Nanobody designs against a YCII-related domain

A phenylalanine on a helix, just before a loop with a pair of acidic residues, marks the site on this target, a YCII-related domain-containing protein from Solirubrobacterales. The binder is a 113-residue nanobody. All structures and changes in binding described here come from computation, and none has been measured.

Target sequence: MPSFLFSFRAPRDYAPTADTRADWNGFFQGLSPHLEDIGNPIFSRQSVGETGGATVLGGYTLINAGSLEEARELAAGCPLVTRGGGVEIGEITPLSEMPGATRAGSQTTTA

Starting nanobody: DVQLQASGGGSVQAGGSLRLSCVASQNISSFILIGWYRQVPGSQRERVALIFKDDIDYAGSVEGRFTISRDNAKNSIYLQMNNLKPEDSAVYYCRAVSNKGYWGQGTQVTVSS

Modelled complex:
Amino acid sequence: MPSFLFSFRAPRDYAPTADTRADWNGFFQGLSPHLEDIGNPIFSRQSVGETGGATVLGGYTLINAGSLEEARELAAGCPLVTRGGGVEIGEITPLSEMPGATRAGSQTTTA
Amino acid sequence: DVQLQASGGGSVQAGGSLRLSCVASQNISSFILIGWYRQVPGSQRERVALIFKDDIDYAGSVEGRFTISRDNAKNSIYLQMNNLKPEDSAVYYCRAVSNKGYWGQGTQVTVSS
């Protein structure tokens, strides 16, 4: 089953509260059957190169879903979506499936 | 990797009780989410009961009849199922998330009229 990265994009002034904790708990409970890795919040960050925008990297989760559309539907419940942030969703491509992977060089394996 | 071994299923008449157990291969005190799902053939797994951090949540169809609990010393997760109904018949799966998520192999519960 395909893997997806949820990259949580928080507004710069985002701070946890009792209400946001409850919303996050509900979000993760709904994600539970899809969780590959619940991930971690990110509070300290730096940038190299152009990563600008109104939001910052706030955390991540890895999930399994049948398609990018299903992953998008699962992400819609993220508490950041109604608070000036959102979720950047990426379908993970295993390195062994990258163009240019060699037949004899199938020594590189991603899960 | 964490192994989860579910057991305690079986056949019971409606109104009866069963207690499901799930034994983890490592200490469960660090798990952020533990719980039980169930599945009938042709359907997706549905939530039955979860402990997420300090919050306990039950599906509406089982609230008041089922109780989830944990015993950290025995690395075990339990589901006490009372007043069982035929619609509770399913394969029951334990679920655990430490950061990574794990599933048990399931245990069959069959409730006859």

Residues are numbered sequentially along each chain, without an antibody numbering scheme. The target's helix presents Asn25, Phe28, Gln29, Ser32 and Pro33, and the loop runs from Leu35 through Glu36, Asp37, Ile38 and Gly39 to Asn40. The nanobody meets the helix mainly with CDR1, CDR2 and the framework residues Tyr37 and Trp103, while CDR3 lies along the loop. Every substitution is made in the nanobody, on the best design so far, called the template.

Design 1. Changing leucine 33 to asparagine, phenylalanine 52 to leucine and aspartate 57 to tyrosine greatly decreases predicted affinity. In the template, Leu33 of CDR1 rests on the target's Ser32. In CDR2, Phe52 covers the target's Asn25, Phe28, Gln29 and Ile38, and Asp57 only grazes Gln29. The variant has no reliable modelled position on the target. Lost packing at 33 or 52 is a plausible cause, but the substitutions cannot be separated here, and the starting sequence remains the template.

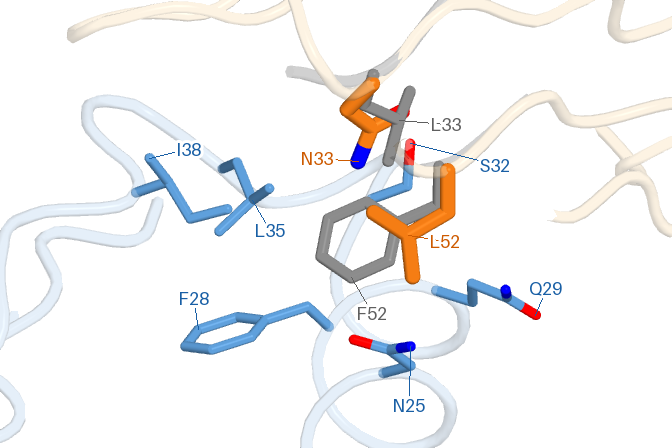
Phenylalanine 52 to leucine and leucine 33 to asparagine, overlaid on the template's pose near the target's Phe28, Gln29 and Ser32, with old side chains gray, new ones orange and target residues blue. The close-ups each come from a single predicted structure, whose polar contacts are dashed; only those that persist from model to model count as bonds in the text.

Design 2. With asparagine 99 to glutamine in CDR3, predicted affinity increases. Asn99 hydrogen-bonds to the target's Asp37 and the backbone of Gly39, pairs backbone to backbone with Ile38, and also leans on that residue. Gln99 keeps these hydrogen bonds, adds one to the target's Asn40 and lies against Asp37 instead. The extra methylene probably lets the amide reach further along the loop. Although the nanobody's Phe52 loses its packing with Ile38, this design becomes the template.

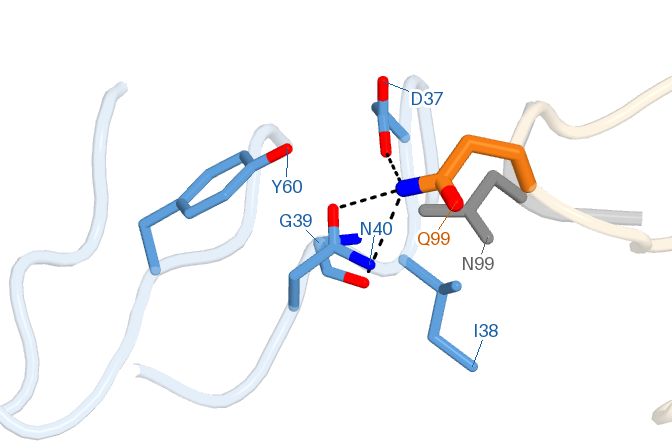
Asparagine 99 to glutamine beside the target's Asp37, Ile38, Gly39 and Asn40.

Design 3. Phenylalanine 52 to glutamine is predicted to destabilize the complex severely. The CDR2 ring lies across the target's Asn25, Phe28 and Gln29, and without it no dependable binding arrangement emerges. Glutamine could in principle hydrogen-bond with the neighboring amides, but it offers Phe28 no broad nonpolar face, which may be what this patch needs. Phe52 stays.

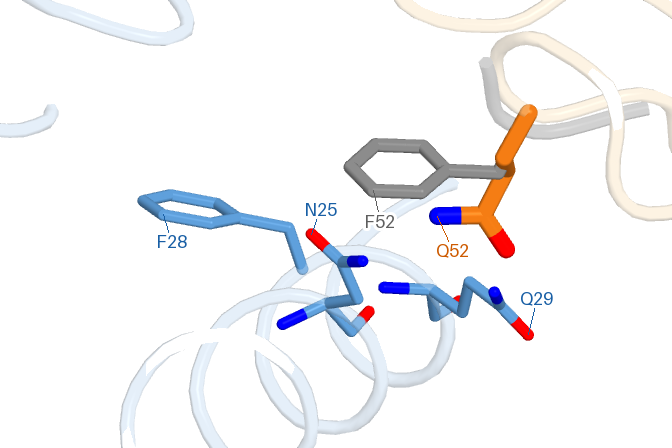
Phenylalanine 52 to glutamine, superposed on the template's pose, with the target's Asn25, Phe28 and Gln29.

Design 4. Valine 97 to tryptophan brings a large decrease in predicted affinity. Val97, in CDR3, fits against the target's Leu35 and Ile38, whereas the tryptophan variant cannot be placed with confidence. Both side chains are hydrophobic, so size is the likelier problem: an indole here could push CDR3 away from the loop it pairs with. The template keeps valine.

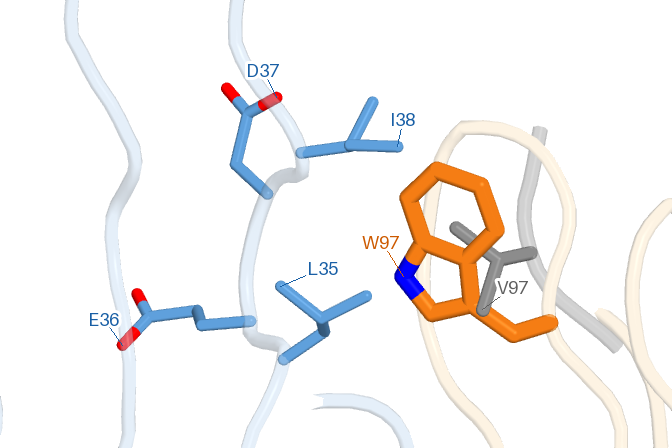
Valine 97 to tryptophan next to the target's Leu35, Glu36, Asp37 and Ile38.

Design 5. When lysine 100 is changed to leucine, predicted affinity falls steeply. Lys100 of CDR3 only brushes the target's Glu36 and Asp37, so direct contacts do little to explain why the modelled complex becomes unreliable. Opposite charges attract without touching, however, and leucine may forfeit a useful pull toward these acidic residues. The substitution is dropped.

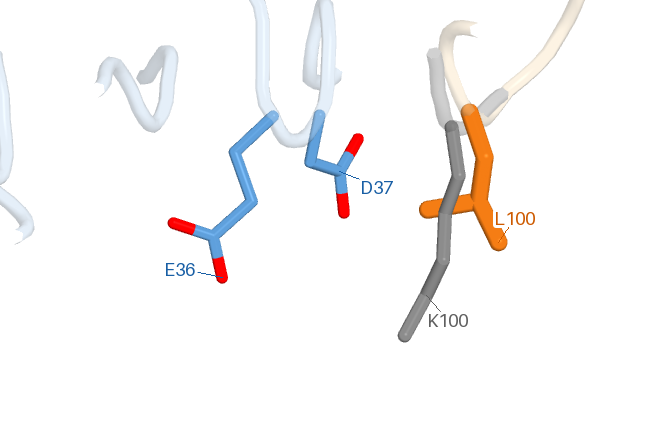
Lysine 100 to leucine near the target's Glu36 and Asp37.

Design 6. Serine 98 to glutamate leaves predicted affinity essentially unchanged. Either side chain makes only marginal contact with the target's Ile38. This CDR3 position seems to lie far enough outside the interface to accept a negative charge, even beside an acidic loop. With nothing gained, Ser98 is retained.

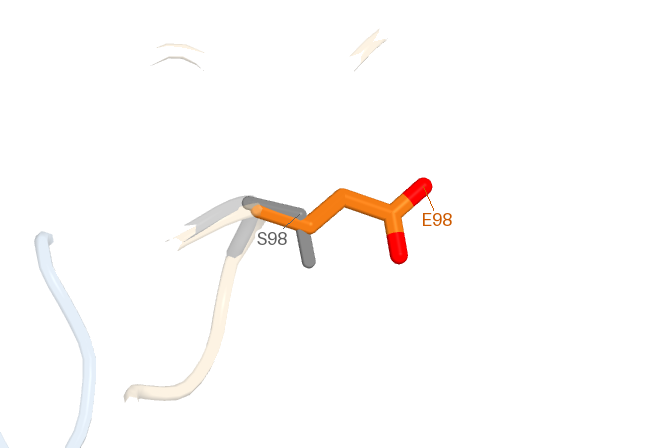
Serine 98 to glutamate, with no target residue near enough to be shown.

Design 7. Together, phenylalanine 52 to tyrosine, arginine 95 to aspartate and serine 98 to valine are predicted to destabilize the complex greatly. No credible pose remains to inspect. In the template, Arg95 of CDR3 hydrogen-bonds to the backbone of the target's Ser32 and Leu35, where the helix gives way to the loop. Backbone carbonyls there suit a long, positive donor, and aspartate is short, negative and unable to donate. That makes position 95 the leading suspect, since tyrosine preserves the ring at 52 and position 98 is peripheral, but it is not tested alone. None of these substitutions is kept.

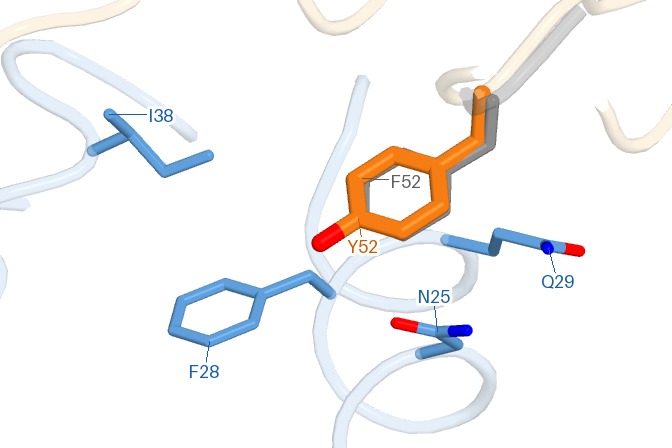
Phenylalanine 52 to tyrosine, set on the template's pose, with the target's Asn25, Phe28, Gln29 and Ile38.

Design 8. Predicted affinity increases with leucine 50 to threonine, phenylalanine 52 to tyrosine and lysine 100 to arginine. Leu50 of CDR2 has only a glancing contact with the target's Gln29 and Ser32, while the Thr50 hydroxyl hydrogen-bonds to Gln29. Tyr52 covers Asn25, Phe28 and Gln29 as phenylalanine does, and Arg100 keeps a positive charge loosely beside Glu36 and Asp37. Elsewhere, the nanobody's framework Gln44 gains a hydrogen bond to the target's Glu70, and its Ile32 loses packing with Ile38. No single substitution can be credited, though tyrosine is evidently acceptable at 52. All three pass into the new template.

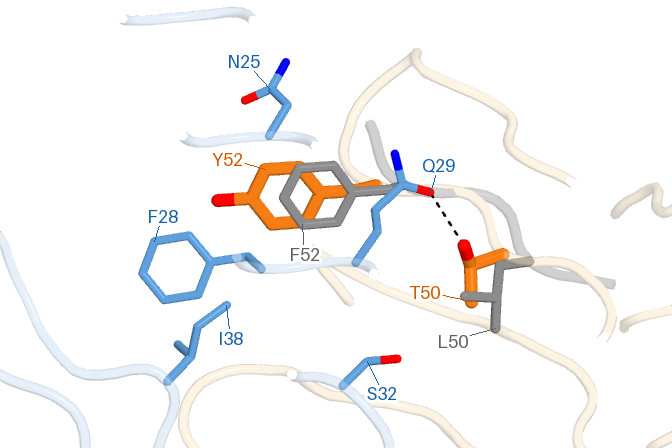
Leucine 50 to threonine and phenylalanine 52 to tyrosine against the target's Asn25, Phe28, Gln29 and Ser32.

Design 9. Glutamine 99 to leucine sharply lowers predicted affinity. Gln99 ties CDR3 to the target's Asp37, Ile38, Gly39 and Asn40, and the leucine variant has no trustworthy pose. Leucine could still pair through its backbone, but its side chain makes no hydrogen bonds, so the amide appears to be what this polar stretch requires. Gln99 stays.

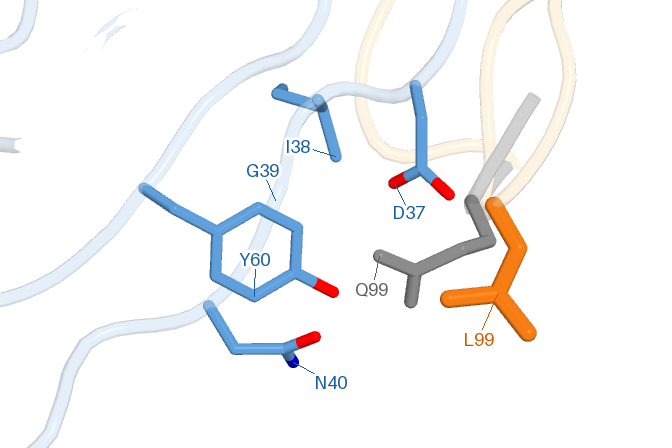
Glutamine 99 to leucine, overlaid on the template's pose along the target's Asp37 to Asn40.

Design 10. Leucine 33 to asparagine, now on its own, is predicted to destabilize the complex markedly. Leu33 packs against the target's Ser32, and with asparagine the nanobody's placement becomes uncertain. A polar partner might seem right for a serine, yet the leucine probably serves as nonpolar filling against the helix, and it may also support the nanobody's own loops. This substitution could have been enough to account for design 1. Leucine is retained.

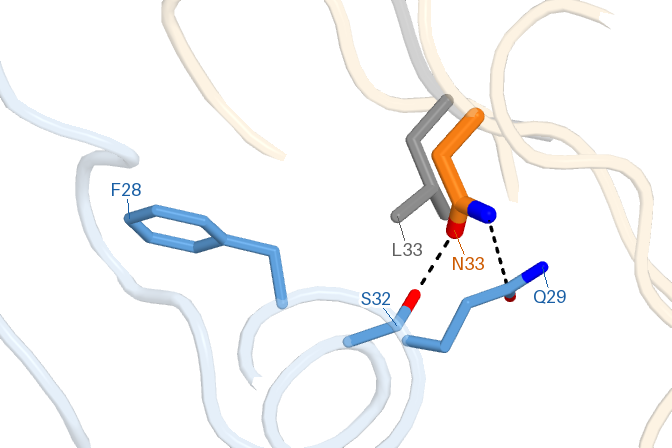
Leucine 33 to asparagine facing the target's Phe28, Gln29 and Ser32.

Design 11. Threonine 50 to serine makes no appreciable difference to predicted affinity. Serine preserves the hydrogen bond to the target's Gln29, and the nanobody's Asp55 picks up a backbone hydrogen bond with the same residue. The threonine methyl group thus seems dispensable when the hydroxyl remains. The template continues with Thr50.

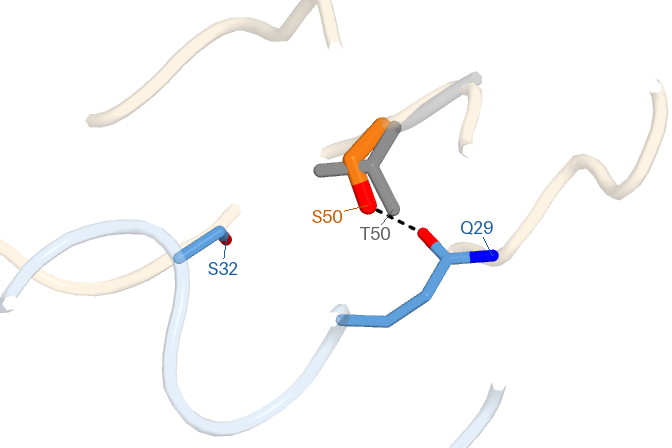
Threonine 50 to serine beside the target's Gln29 and Ser32.

Design 12. Aspartate 57 to serine is predicted to stabilize the complex. Both residues sit at the edge of the CDR2 interface, scarcely reaching the target's Gln29, so the contacts do not explain the gain. Removing a negative charge near an acidic target may help, but that is conjecture. Ser57 joins the template.

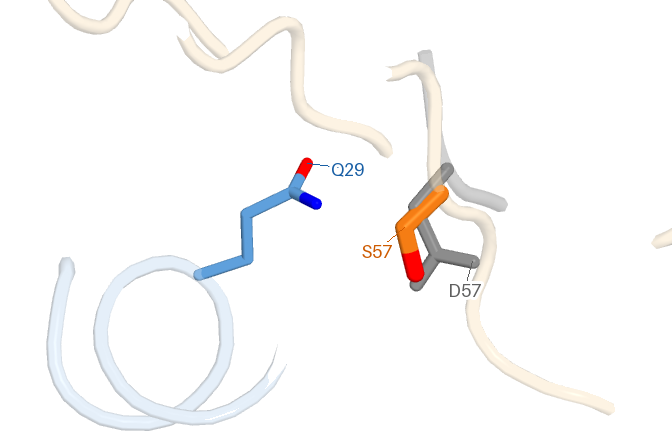
Aspartate 57 to serine near the target's Gln29.

Design 13. Combining threonine 50 to glutamate, isoleucine 56 to valine and arginine 100 to aspartate causes a large drop in predicted affinity. The variant yields no convincing complex. Glutamate replaces a compact residue that hydrogen-bonds to and rests against the target's Gln29, while Ile56 of CDR2 hardly meets the target. Asp100 puts a negative charge beside Glu36 and Asp37, and repulsion there would agree with design 5, although the blame cannot be assigned. The template is unchanged.

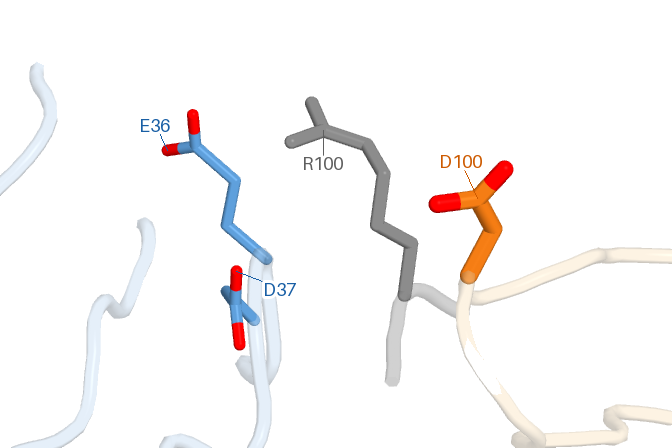
Arginine 100 to aspartate, superposed on the template's pose, with the target's Glu36 and Asp37.

Design 14. With serine 57 to glutamate, valine 97 to isoleucine and glutamine 99 to aspartate, predicted affinity decreases greatly. Here the modelled contacts can still be read. Glu57 now packs against the target's Gln29, Ile97 touches Leu35 as well as Ile38, and the nanobody's Asp55 shifts its hydrogen bond from Gln29 to Asn25. Asp99 keeps only the backbone pairing with Ile38, losing the bonds to Asp37, Gly39 and Asn40. Those losses, with a carboxylate placed near the target's Asp37, probably outweigh the added packing, though the restored charge at 57 may contribute. The design is set aside.

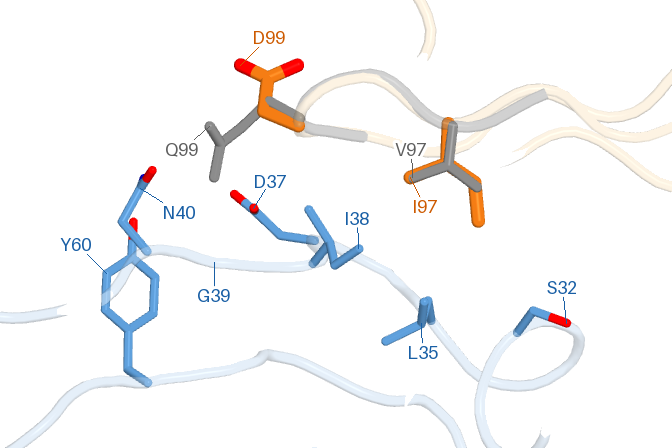
Glutamine 99 to aspartate and valine 97 to isoleucine along the target's Leu35, Asp37, Ile38, Gly39 and Asn40.

Design 15. Tyrosine 52 to serine is predicted to weaken binding drastically. Serine retains a hydroxyl but is far too small to span the target's Asn25, Phe28 and Gln29, and the pose is no longer well defined. As in design 3, the ring appears to be what matters, and Tyr52 stays.

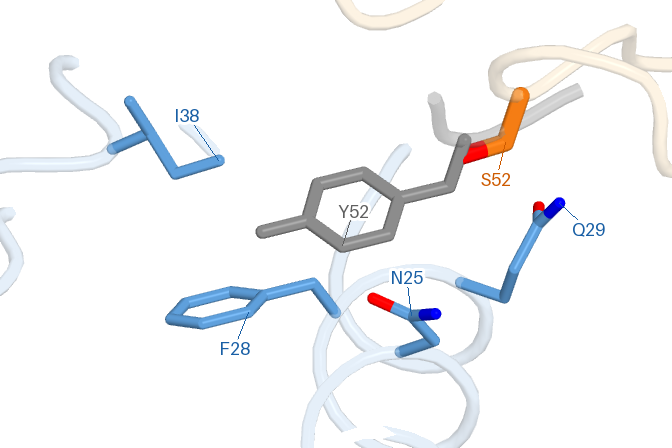
Tyrosine 52 to serine opposite the target's Asn25, Phe28, Gln29 and Ile38.

Design 16. Changing isoleucine 51 to valine, tyrosine 52 to lysine and aspartate 55 to serine, all in CDR2, greatly decreases predicted affinity. Ile51 makes little contact with the target, but Tyr52 covers the helix and Asp55 hydrogen-bonds to the target's Gln29. The variant cannot be reliably positioned. Given designs 3 and 15, losing the ring is probably sufficient, so little can be concluded about 51 or 55. The template stands.

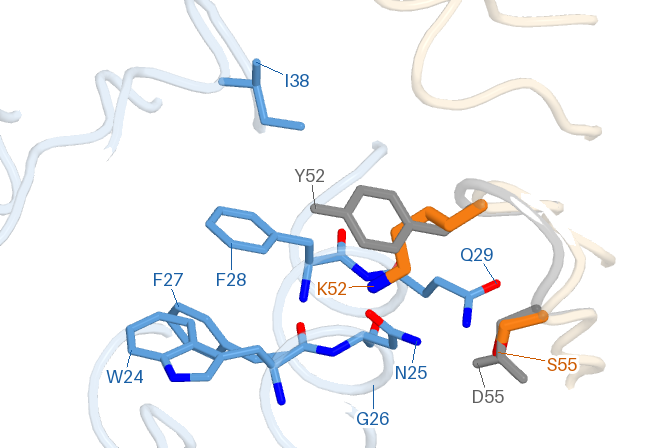
Tyrosine 52 to lysine and aspartate 55 to serine, overlaid on the template's pose near the target's Asn25, Phe28 and Gln29.

The best design overall is design 12, which carries leucine 50 to threonine, phenylalanine 52 to tyrosine, aspartate 57 to serine, asparagine 99 to glutamine and lysine 100 to arginine. Its predicted affinity is far higher than that of the starting nanobody, and its interface is modelled with confidence.

Final nanobody: DVQLQASGGGSVQAGGSLRLSCVASQNISSFILIGWYRQVPGSQRERVATIYKDDISYAGSVEGRFTISRDNAKNSIYLQMNNLKPEDSAVYYCRAVSQRGYWGQGTQVTVSS

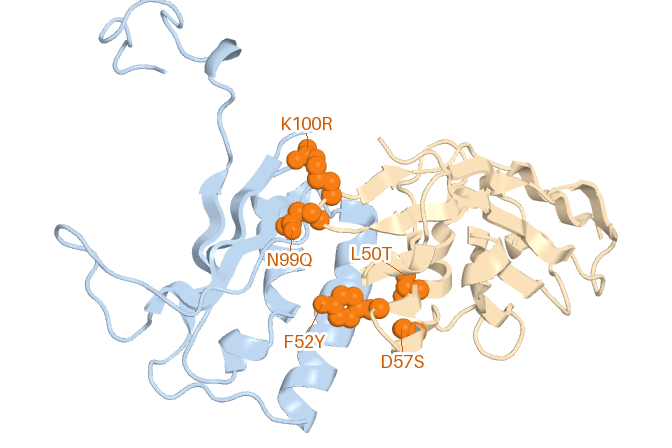
The whole final complex, with the target pale blue, the nanobody pale orange and the side chains that differ from the start as orange spheres.

Against the target's helix, the predictions favor an aromatic ring at nanobody position 52 over Asn25, Phe28 and Gln29, and leucine at 33 against Ser32. A small hydroxyl residue at 50 and aspartate at 55 supply hydrogen bonds to Gln29, and serine is preferred to aspartate at 57. The nanobody's Tyr37 and Trp103, never varied, hold the helix end at Ser32 and Pro33, while its Gln44 reaches the target's Glu70.

Along the target's loop, the predictions favor glutamine at nanobody position 99 for Asp37, Gly39 and Asn40, a compact hydrophobic residue at 97 against Ile38, and a positive side chain at 100 near Glu36 and Asp37. Arg95 is worth keeping for its bonds to the target backbone, while position 98 accepts glutamate as readily as serine. The changes to avoid are removing the ring at 52, placing asparagine at 33 or a bulky residue at 97, and putting leucine at 99 or 100. Acidic residues at 95, 99 and 100 also look unfavorable, though each is seen only alongside other substitutions.